CBS domain protein from Gammaproteobacteria, the target: MQTAADIMTKNLVTLPLTASLKDAHAITRDKGIRHLPIMEGEQFVGMLTQKRMMGAVINLLATYGANALERREGQTPVRELVEVDCATVTPDTPLLAVTDFFLKHRHGCLPVVDENGKLVGMLTSSDFVRLCRNLLASLA

Starting binder, a nanobody: DVQLQESGGGLVQAGGSLRLSCAASGSLSSYHNVGWWRQAPGKEREFVARIYRSGSTYLADSVKGRFTISIDSAENTLALQMNRLKPEDTAVYYCFAQEMFRYWGQGTQVTVSS

The two are predicted to dock like this:
Amino acid sequence: MQTAADIMTKNLVTLPLTASLKDAHAITRDKGIRHLPIMEGEQFVGMLTQKRMMGAVINLLATYGANALERREGQTPVRELVEVDCATVTPDTPLLAVTDFFLKHRHGCLPVVDENGKLVGMLTSSDFVRLCRNLLASLA
Amino acid sequence: DVQLQESGGGLVQAGGSLRLSCAASGSLSSYHNVGWWRQAPGKEREFVARIYRSGSTYLADSVKGRFTISIDSAENTLALQMNRLKPEDTAVYYCFAQEMFRYWGQGTQVTVSS
Repeated sequence: MQTAADIMTKNLVTLPLTASLKDAHAITRDKGIRHLPIMEGEQFVGMLTQKRMMGAVINLLATYGANALERREGQTPVRELVEVDCATVTPDTPLLAVTDFFLKHRHGCLPVVDENGKLVGMLTSSDFVRLCRNLLASLA
Repeated sequence: DVQLQESGGGLVQAGGSLRLSCAASGSLSSYHNVGWWRQAPGKEREFVARIYRSGSTYLADSVKGRFTISIDSAENTLALQMNRLKPEDTAVYYCFAQEMFRYWGQGTQVTVSS
């Protein structure tokens, strides 16, 4: 049986809970990452989405103006924005269950968290497209 | 479809302590994590604490140092020990059990008077 561990992305960009909105905004801008795992030490805390982050940036801009934006972003910890209530799976979660989740909930990604709460990978719909491509290629 | 039932809520003076329990119809150790959320009147639900299958715990900053989460495997119950309670801890407390999907209890009221 194939599991989350078999196809998950392991080379993850993360931020600590103490990082700022400025740090998160820079990563999203520079790397095109839409979902950032937020960590406290080795513990997975939750997810920061591009949508949530951009909403916060827009609020700061509207409240303080463009000249203060960078400073205010630097003063805003991601702790205030992190979504702690997010779905996760374990490395041993069967891929069929993961596909059922993506079909039912239309989420962009699923963090893969081990039995100790450590983030060990990430699953996206693209991982399944890659799996499908590899399987189709093996049939040729 | 685990059934979860909270107990131990009530009225307590600020600075006091309270211990919540959550009984489960199925084995709590079969879930990736179990824990507590709370909801104060007029506010969104707020994460309180979770404990993973390994025994590792994570608590919200607002309760760190004051609350402790634990599982009694023999009795198959989840506990939340709440010390040095403050009026802002007043809420309905919900236990949850999560694998991929999350199951919720009915909630128990905690009221902290000043």

Every structure and every binding outcome described here was computed, not measured in a laboratory; residues are numbered sequentially along each chain.

## Trial 1: Arg50Lys/Arg53Asn

Both substitutions fell in the second binding loop (CDR2). The side chain of Arg50 hydrogen-bonded to the backbone of target Phe44, while Arg53 formed a salt bridge with target Glu115 and packed against it.

The interaction between the target and the Arg50Lys/Arg53Asn variant was predicted to suffer badly. The model found no reliable placement for either new residue, so the contacts cannot say which one did the harm. Losing a positive charge opposite Glu115 is a plausible part of it. The starting sequence remained the working design.

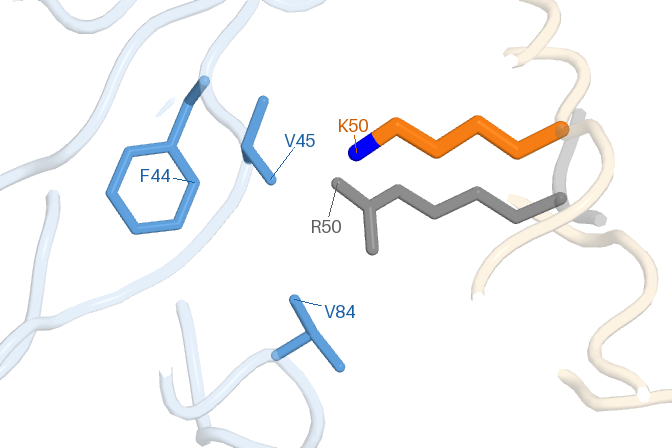
Close-up of Arg50Lys, with the old side chain in gray, the new one in orange and target residues Phe44, Val45 and Val84 in blue. Only one of the repeated predictions is pictured each time, with dashes for its possible hydrogen bonds; the text follows the consensus of the predictions, so the two can differ.

## Trial 2: Tyr52Trp/Gln98Ser

Tyr52, in CDR2, lay against target Glu115, Asn116 and Gly117. Gln98, in CDR3, made only slight contact with target Cys86, Ala87 and Thr88.

It was the Tyr52Trp/Gln98Ser variant whose binding was assessed here, and that binding was predicted to be stronger than that of the working design. Trp52 rested on target Val113, Asn116 and Gly117, whereas Ser98 held no lasting contact. The larger aromatic surface of tryptophan probably helped, though the two changes were not separated. Both were carried forward.

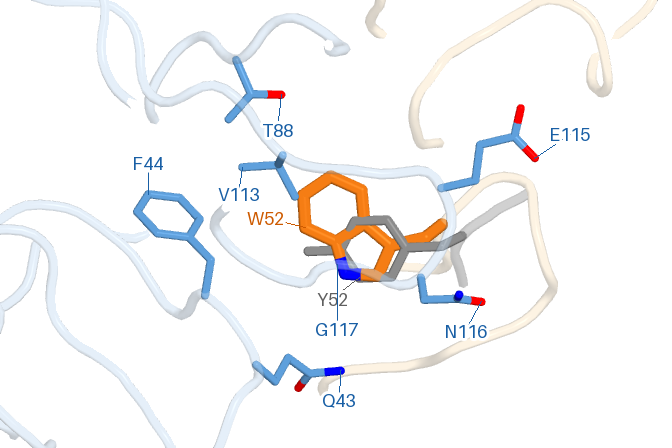
Close-up of Tyr52Trp beside target residues Phe44, Val113, Asn116 and Gly117.

## Trial 3: Arg53Asp/Phe101Met

Arg53 still formed its salt bridge with target Glu115. Phe101 of the binder, in CDR3, packed against target Phe101 and Lys104.

If Arg53Asp/Phe101Met were tested, it should come out behind the working design, according to the prediction. Asp53 stayed against Glu115, now setting one negative charge beside another, which probably weakened the contact. Met101 kept no stable hold on the target, so it may share the blame. Neither substitution was kept.

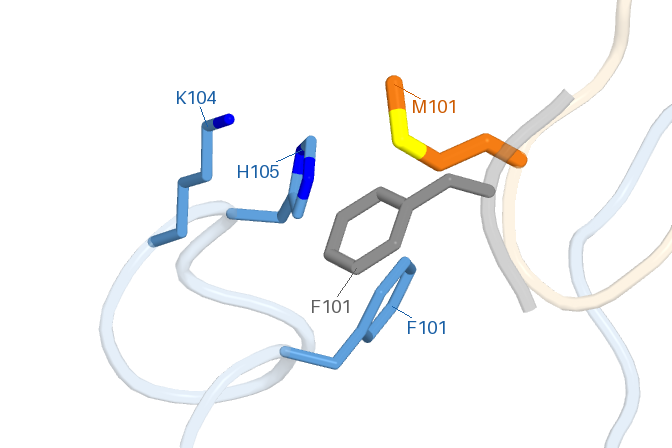
Close-up of Phe101Met beside target residues Phe101, Lys104 and His105.

## Trial 4: Trp52Phe/Arg53Lys

Trp52 covered target Val113, Asn116 and Gly117, and its neighbor Arg53 was paired with target Glu115.

Annotation for the binder: Trp52Phe/Arg53Lys was predicted to make it bind the target worse. Phe52 reached only Gly117, and Lys53 settled on nothing. In CDR1, His32 also lost its hydrogen bonds to the backbone of target Val113 and Asp114. The smaller ring of phenylalanine likely covered too little surface, but the share due to Lys53 is unknown. The working design stood.

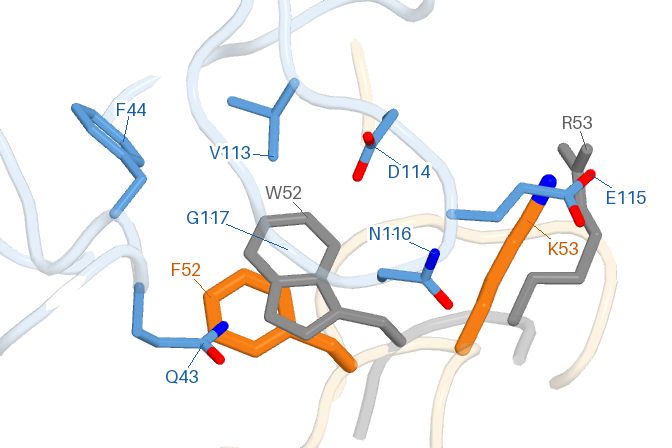
Close-up of Trp52Phe and Arg53Lys beside target residues Val113, Glu115, Asn116 and Gly117.

## Trial 5: His32Tyr/Tyr58Phe

His32 hydrogen-bonded to target Thr88 and to the backbone of target Val113 and Asp114, and also packed against Val89, Thr90 and Val113. Tyr58, in CDR2, lay on target Val45 and Val84.

In the presence of His32Tyr/Tyr58Phe, binding to the target appeared diminished in the prediction. Tyr32 packed against Thr90, Asp114 and Glu115 without any of the earlier hydrogen bonds; Phe58 touched Leu17, Glu40 and Val45. The unreplaced polar contacts at position 32 are the likeliest cause, although Phe58 cannot be cleared. The working design kept His32 and Tyr58.

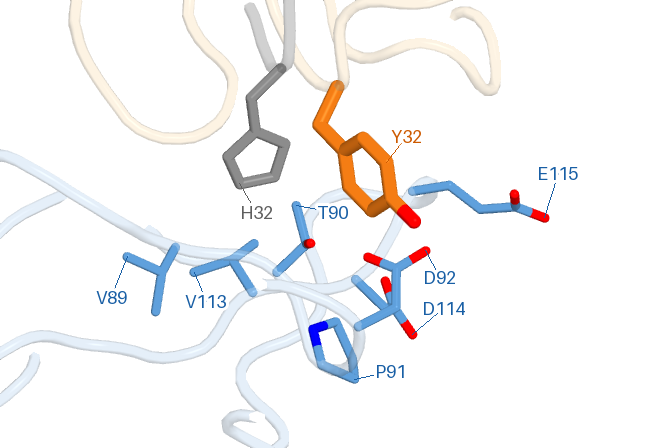
Close-up of His32Tyr beside target residues Thr90, Val113, Asp114 and Glu115.

## Trial 6: His32Gln/Phe101Tyr

The same His32, with its hydrogen bonds to target Thr88, Val113 and Asp114, was exchanged for glutamine. Phe101 of the binder, packed against target Phe101 and Lys104, became tyrosine.

With His32Gln/Phe101Tyr made, the binder was predicted to bind the target better. Gln32 kept the bond to Thr88 and hydrogen-bonded to the backbone of Val89 and Val113. Tyr101 packed against target Phe101 and His105. An uncharged polar side chain seems well suited to the exposed backbone around position 32, but Tyr101 may have contributed. Both substitutions joined the working design.

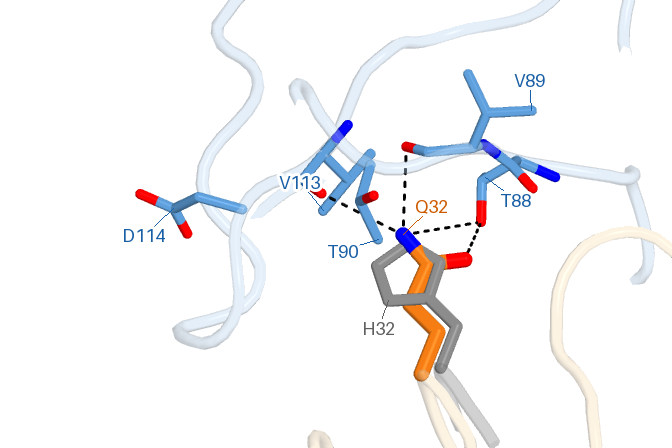
Close-up of His32Gln beside target residues Thr88, Val89, Thr90 and Val113.

## Trial 7: Met100Pro/Tyr101Met

Met100, in CDR3, sat among target Val89, Ala97 and Phe101. Beside it, Tyr101 lay on target Phe101 and His105.

The interaction between the target and the Met100Pro/Tyr101Met variant was predicted to suffer. Pro100 retained only Val89, and Met101 only Phe101. Contacts in CDR2 slipped too, among them the backbone hydrogen bond from Thr57 to target Gln43. Proline, shorter than methionine, probably filled the greasy site poorly; the effect of Met101 remains mixed in. Met100 and Tyr101 were retained.

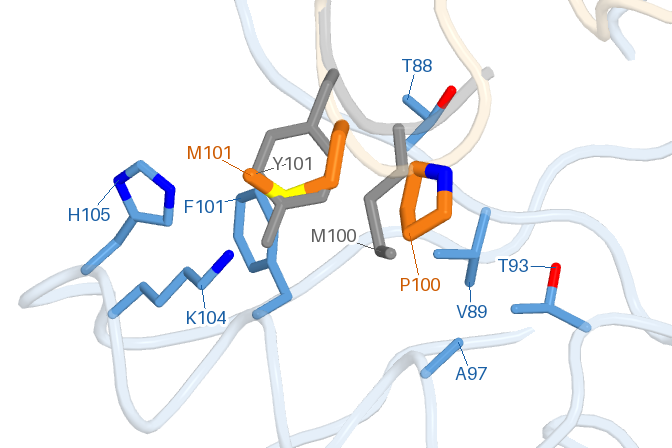
Close-up of Met100Pro and Tyr101Met beside target residues Val89, Ala97, Phe101 and His105.

## Trial 8: Asn33Val/Tyr58Gly

Asn33, in CDR1, made slight contact with target Thr88. Tyr58 packed against target Val45.

It was the Asn33Val/Tyr58Gly variant whose binding was assessed here, and that binding was predicted to be weaker than that of the working design. Val33 made no lasting contact, and Gly58 did little more than graze Gln43. Glycine has no side chain to cover Val45, which probably explains much of the loss, though Asn33Val was never tried alone. The working design was unchanged.

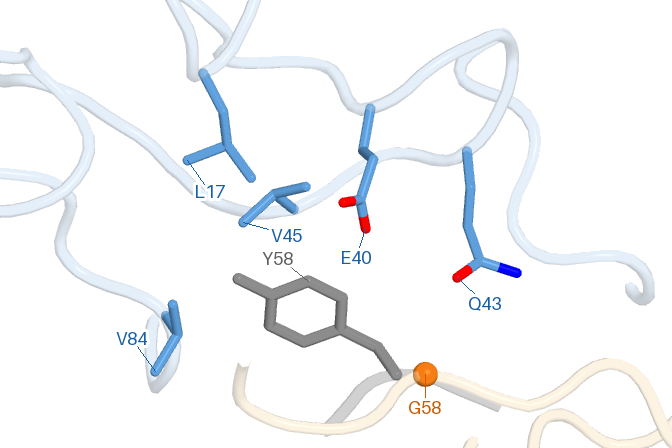
Close-up of Tyr58Gly beside target residues Leu17, Gln43, Val45 and Val84.

## Trial 9: Arg53Lys/Ser54Gly/Ser98Gln

By now Arg53 only lightly touched target Glu115. Ser54 hydrogen-bonded to Glu115 through both backbone and side chain, and its side chain also bonded to target Asn116. Ser98 had no lasting contact.

If Arg53Lys/Ser54Gly/Ser98Gln were tested, it should come out ahead of the working design, according to the prediction. Lys53 packed against Glu115, Gly54 kept only the backbone-to-backbone bond, and Gln98 again made slight contact with Cys86, Ala87 and Thr88. Lysine's positive charge suits acidic Glu115, yet the contacts do not fully explain a gain that came with lost hydrogen bonds. All three substitutions were carried forward, the last restoring the starting residue.

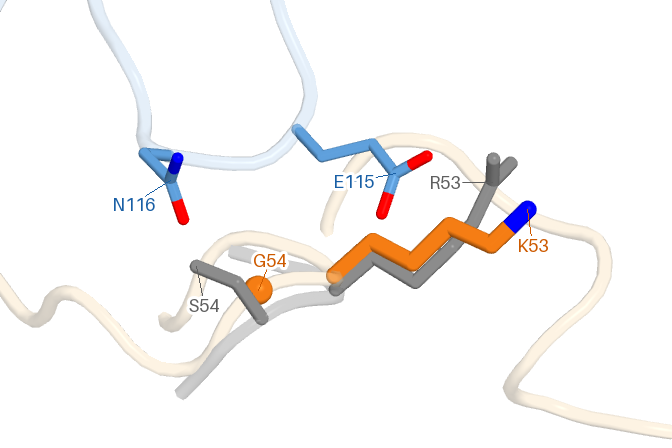
Close-up of Arg53Lys and Ser54Gly beside target residues Glu115 and Asn116.

## Trial 10: Gly55Pro/Gln98Asn/Tyr101Phe

Gly55, in CDR2, and Gln98 each made slight contact, the first with target Glu115, the second with Cys86, Ala87 and Thr88. Tyr101 packed against target Phe101.

Annotation for the binder: Gly55Pro/Gln98Asn/Tyr101Phe was predicted to make it bind the target much worse. Pro55 and Asn98 had no stable contact, while Phe101 of the binder actually gained Lys104 and His105. The cause may therefore lie elsewhere, perhaps in proline's stiffness within the loop, but the three were not separated. None was adopted.

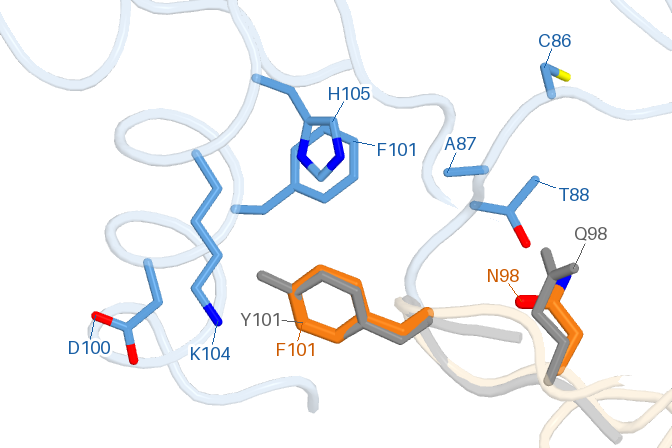
Close-up of Gln98Asn and Tyr101Phe beside target residues Cys86, Thr88, Phe101, Lys104 and His105.

## Trial 11: Tyr58Val/Tyr101Phe

Tyr58 packed against target Leu17 and Val45, and Tyr101 against target Phe101.

In the presence of Tyr58Val/Tyr101Phe, binding to the target appeared greatly diminished in the prediction. Val58 met only Gln43, and nearby Arg50 lost its hydrogen bond to the backbone of Phe44. Phe101 of the binder packed against target Phe101 and His105. Valine is probably too small to replace tyrosine at position 58, though Tyr101Phe may have added to the loss. The working design kept both tyrosines.

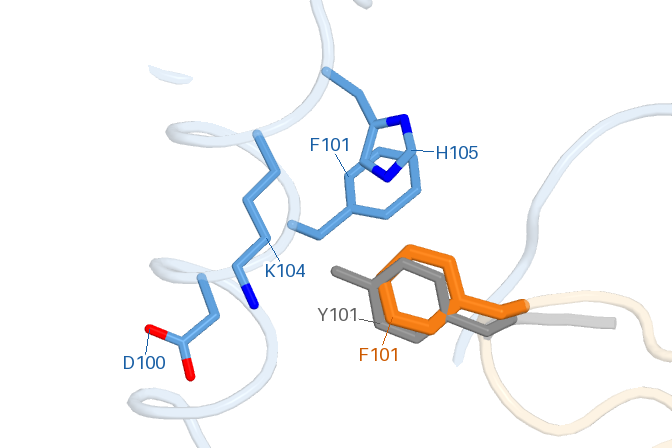
Close-up of Tyr101Phe beside target residues Phe101, Lys104 and His105.

## Trial 12: Trp52Tyr/Met100Leu

Trp52 spanned target Phe44, Val113, Asn116 and Gly117. Met100 packed against target Val89, Ala97 and Phe101.

With Trp52Tyr/Met100Leu made, the binder was predicted to bind the target worse. Tyr52 gave up Phe44, and Leu100 gave up Val89. Both replacements are smaller than the residues they displaced, so reduced coverage is a reasonable explanation, undivided between them. Trp52 and Met100 stayed.

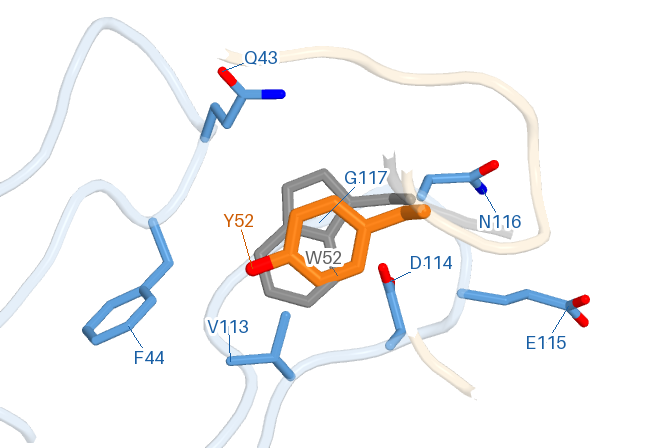
Close-up of Trp52Tyr beside target residues Phe44, Val113, Asn116 and Gly117.

## Trial 13: Lys53Asp/Ser56Thr

Lys53 packed against target Glu115. Ser56, also in CDR2, used its side chain to hydrogen-bond to the backbone of target Asn116.

The interaction between the target and the Lys53Asp/Ser56Thr variant was predicted to suffer. Thr56 preserved the bond to Asn116 and added contact with Gln43; Asp53 formed a backbone-to-backbone hydrogen bond with Glu115. Like charges at position 53 are the more likely fault, as the contacts at position 56 were kept. The working design held.

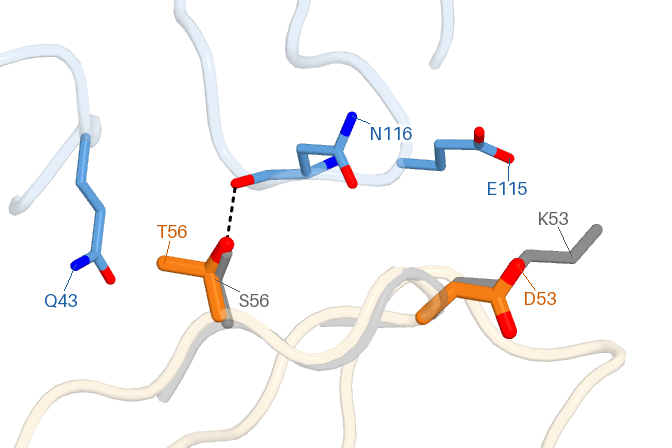
Close-up of Lys53Asp and Ser56Thr beside target residues Gln43, Glu115 and Asn116.

## Trial 14: Thr57Phe/Met100Phe/Tyr101Phe

Thr57, in CDR2, made a backbone hydrogen bond to target Gln43. Met100 occupied its site by Val89, Ala97 and Phe101, and Tyr101 packed against target Phe101.

It was the Thr57Phe/Met100Phe/Tyr101Phe variant whose binding was assessed here, and that binding was predicted to be weaker than that of the working design. Phe100 gained Thr93 and Val98, and Phe101 of the binder kept its contact, but Phe57 lost the bond to Gln43. That loss may matter, though three simultaneous changes leave the cause open. None was kept.

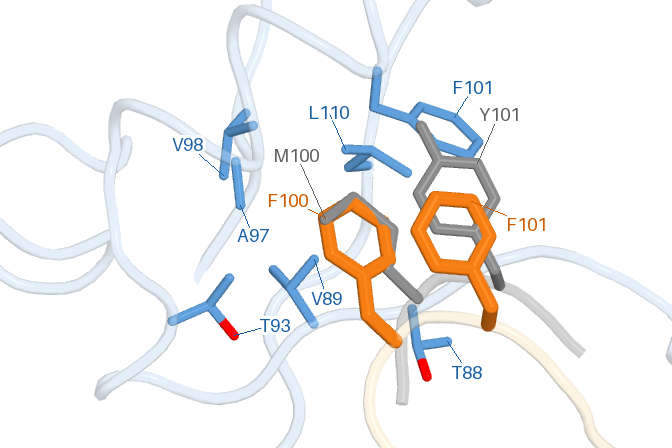
Close-up of Met100Phe and Tyr101Phe beside target residues Val89, Thr93, Ala97, Val98 and Phe101.

## Trial 15: Tyr58Trp/Tyr101Leu

Tyr58 rested on target Leu17 and Val45, Tyr101 on target Phe101.

If Tyr58Trp/Tyr101Leu were tested, it should come out behind the working design, according to the prediction. Trp58 kept both contacts, added Gln43 and hydrogen-bonded to Glu40; Leu101 touched Phe101 and His105. Yet Lys53 left Glu115, and the binder's Asp61 came near Glu40, an unfavorable pairing of negative charges that may have contributed. Both tyrosines remained.

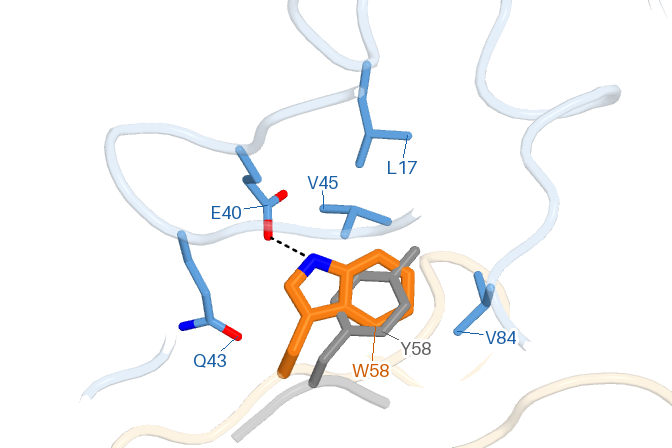
Close-up of Tyr58Trp beside target residues Leu17, Glu40, Gln43 and Val45.

## Trial 16: Gln32Arg/Gly54Ser

Gln32 hydrogen-bonded to target Thr88 and to the backbone of Val89 and Val113. Gly54 held target Glu115 through a backbone-to-backbone hydrogen bond.

Annotation for the binder: Gln32Arg/Gly54Ser was predicted to make it bind the target much worse. No dependable arrangement emerged for either residue, so the contacts offer no explanation. Arginine's added length and charge may not fit where glutamine did. The working design retained Gln32 and Gly54.

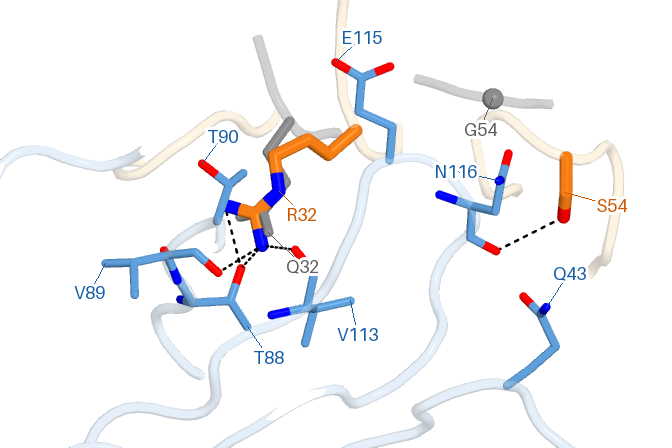
Close-up of Gln32Arg and Gly54Ser beside target residues Thr88, Val89, Val113 and Glu115.

## Trial 17: Ser56Lys/Tyr101Leu

Ser56 hydrogen-bonded to the backbone of target Asn116, and Tyr101 packed against target Phe101.

In the presence of Ser56Lys/Tyr101Leu, binding to the target appeared diminished in the prediction. Lys56 lay against Asn116 without the hydrogen bond, while Leu101 touched Phe101 and His105. The lost polar contact probably counted, but Leu101 could also be responsible. Neither was carried forward.

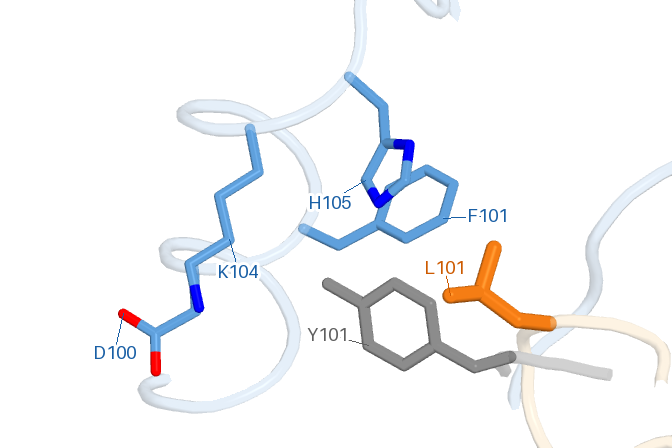
Close-up of Tyr101Leu beside target residues Phe101, Lys104 and His105.

## Trial 18: Met100Ile/Tyr101Ile

Met100 packed against target Val89, Ala97 and Phe101; Tyr101 shared the contact with Phe101.

With Met100Ile/Tyr101Ile made, the binder was predicted to bind the target worse. Both isoleucines kept the contacts of the residues they replaced, and Gln98 even gained a hydrogen bond to Thr88. The listed contacts therefore do not explain the result; the loss of tyrosine's aromatic ring is one possibility. The working design was left as it was.

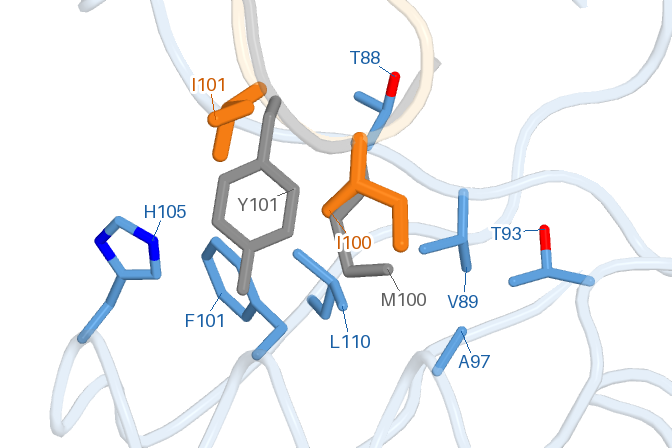
Close-up of Met100Ile and Tyr101Ile beside target residues Val89, Ala97, Phe101 and His105.

## The final design

The best design overall was the one formed in trial 9, predicted to bind far better than the start. It carries His32Gln, Tyr52Trp, Arg53Lys, Ser54Gly and Phe101Tyr, with Gln98 as it began.

Final binder: DVQLQESGGGLVQAGGSLRLSCAASGSLSSYQNVGWWRQAPGKEREFVARIWKGGSTYLADSVKGRFTISIDSAENTLALQMNRLKPEDTAVYYCFAQEMYRYWGQGTQVTVSS

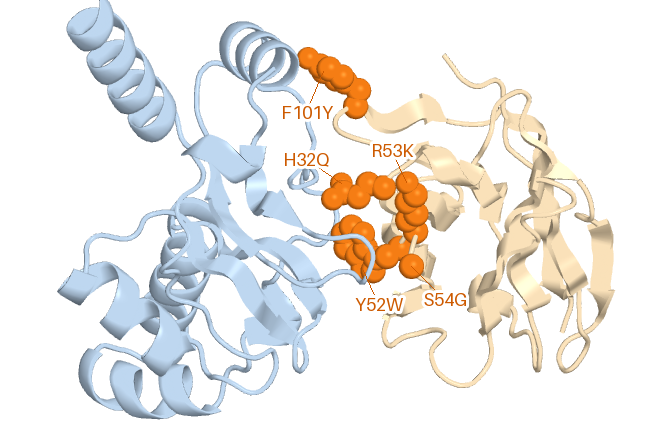
The whole final complex, with the target in pale blue, the binder in pale orange and the side chains that differ from the start as orange spheres.

## What this target wants from a binder

The predictions favor a neutral, polar side chain at position 32, where glutamine can hydrogen-bond to target Thr88 and the backbone of Val89 and Val113; tyrosine and arginine both appeared in losing combinations. Position 52 favors tryptophan, broad enough to cover Phe44, Val113, Asn116 and Gly117. Phenylalanine and tyrosine fared worse there, always alongside another change.

Opposite Glu115, position 53 calls for a positive charge. Aspartate lost in both its trials and asparagine in its one, whereas lysine lost beside Phe52 but gained beside Gly54. Glycine at 54 is favored only as part of that winning set. Serine at 56, bonded to the backbone of Asn116, is worth keeping, as is Arg50 with its bond to the backbone of Phe44, though neither was tested alone.

Tyrosine suits position 58, against Leu17 and Val45; phenylalanine, glycine, valine and tryptophan all came in losing pairs. Methionine suits position 100, among Val89, Ala97 and Phe101, where proline, leucine, phenylalanine and isoleucine did no better. Tyrosine at 101 is the best supported choice against target Phe101, but its own contribution was never isolated.

The predictions advise against negative charge near Glu115, small residues at 52 or 58, and proline at 55 or 100, the last with some doubt because each came with other changes. They also caution against counting contacts: Trp58 and Phe100 touched more of the target, yet their variants were predicted to bind less well.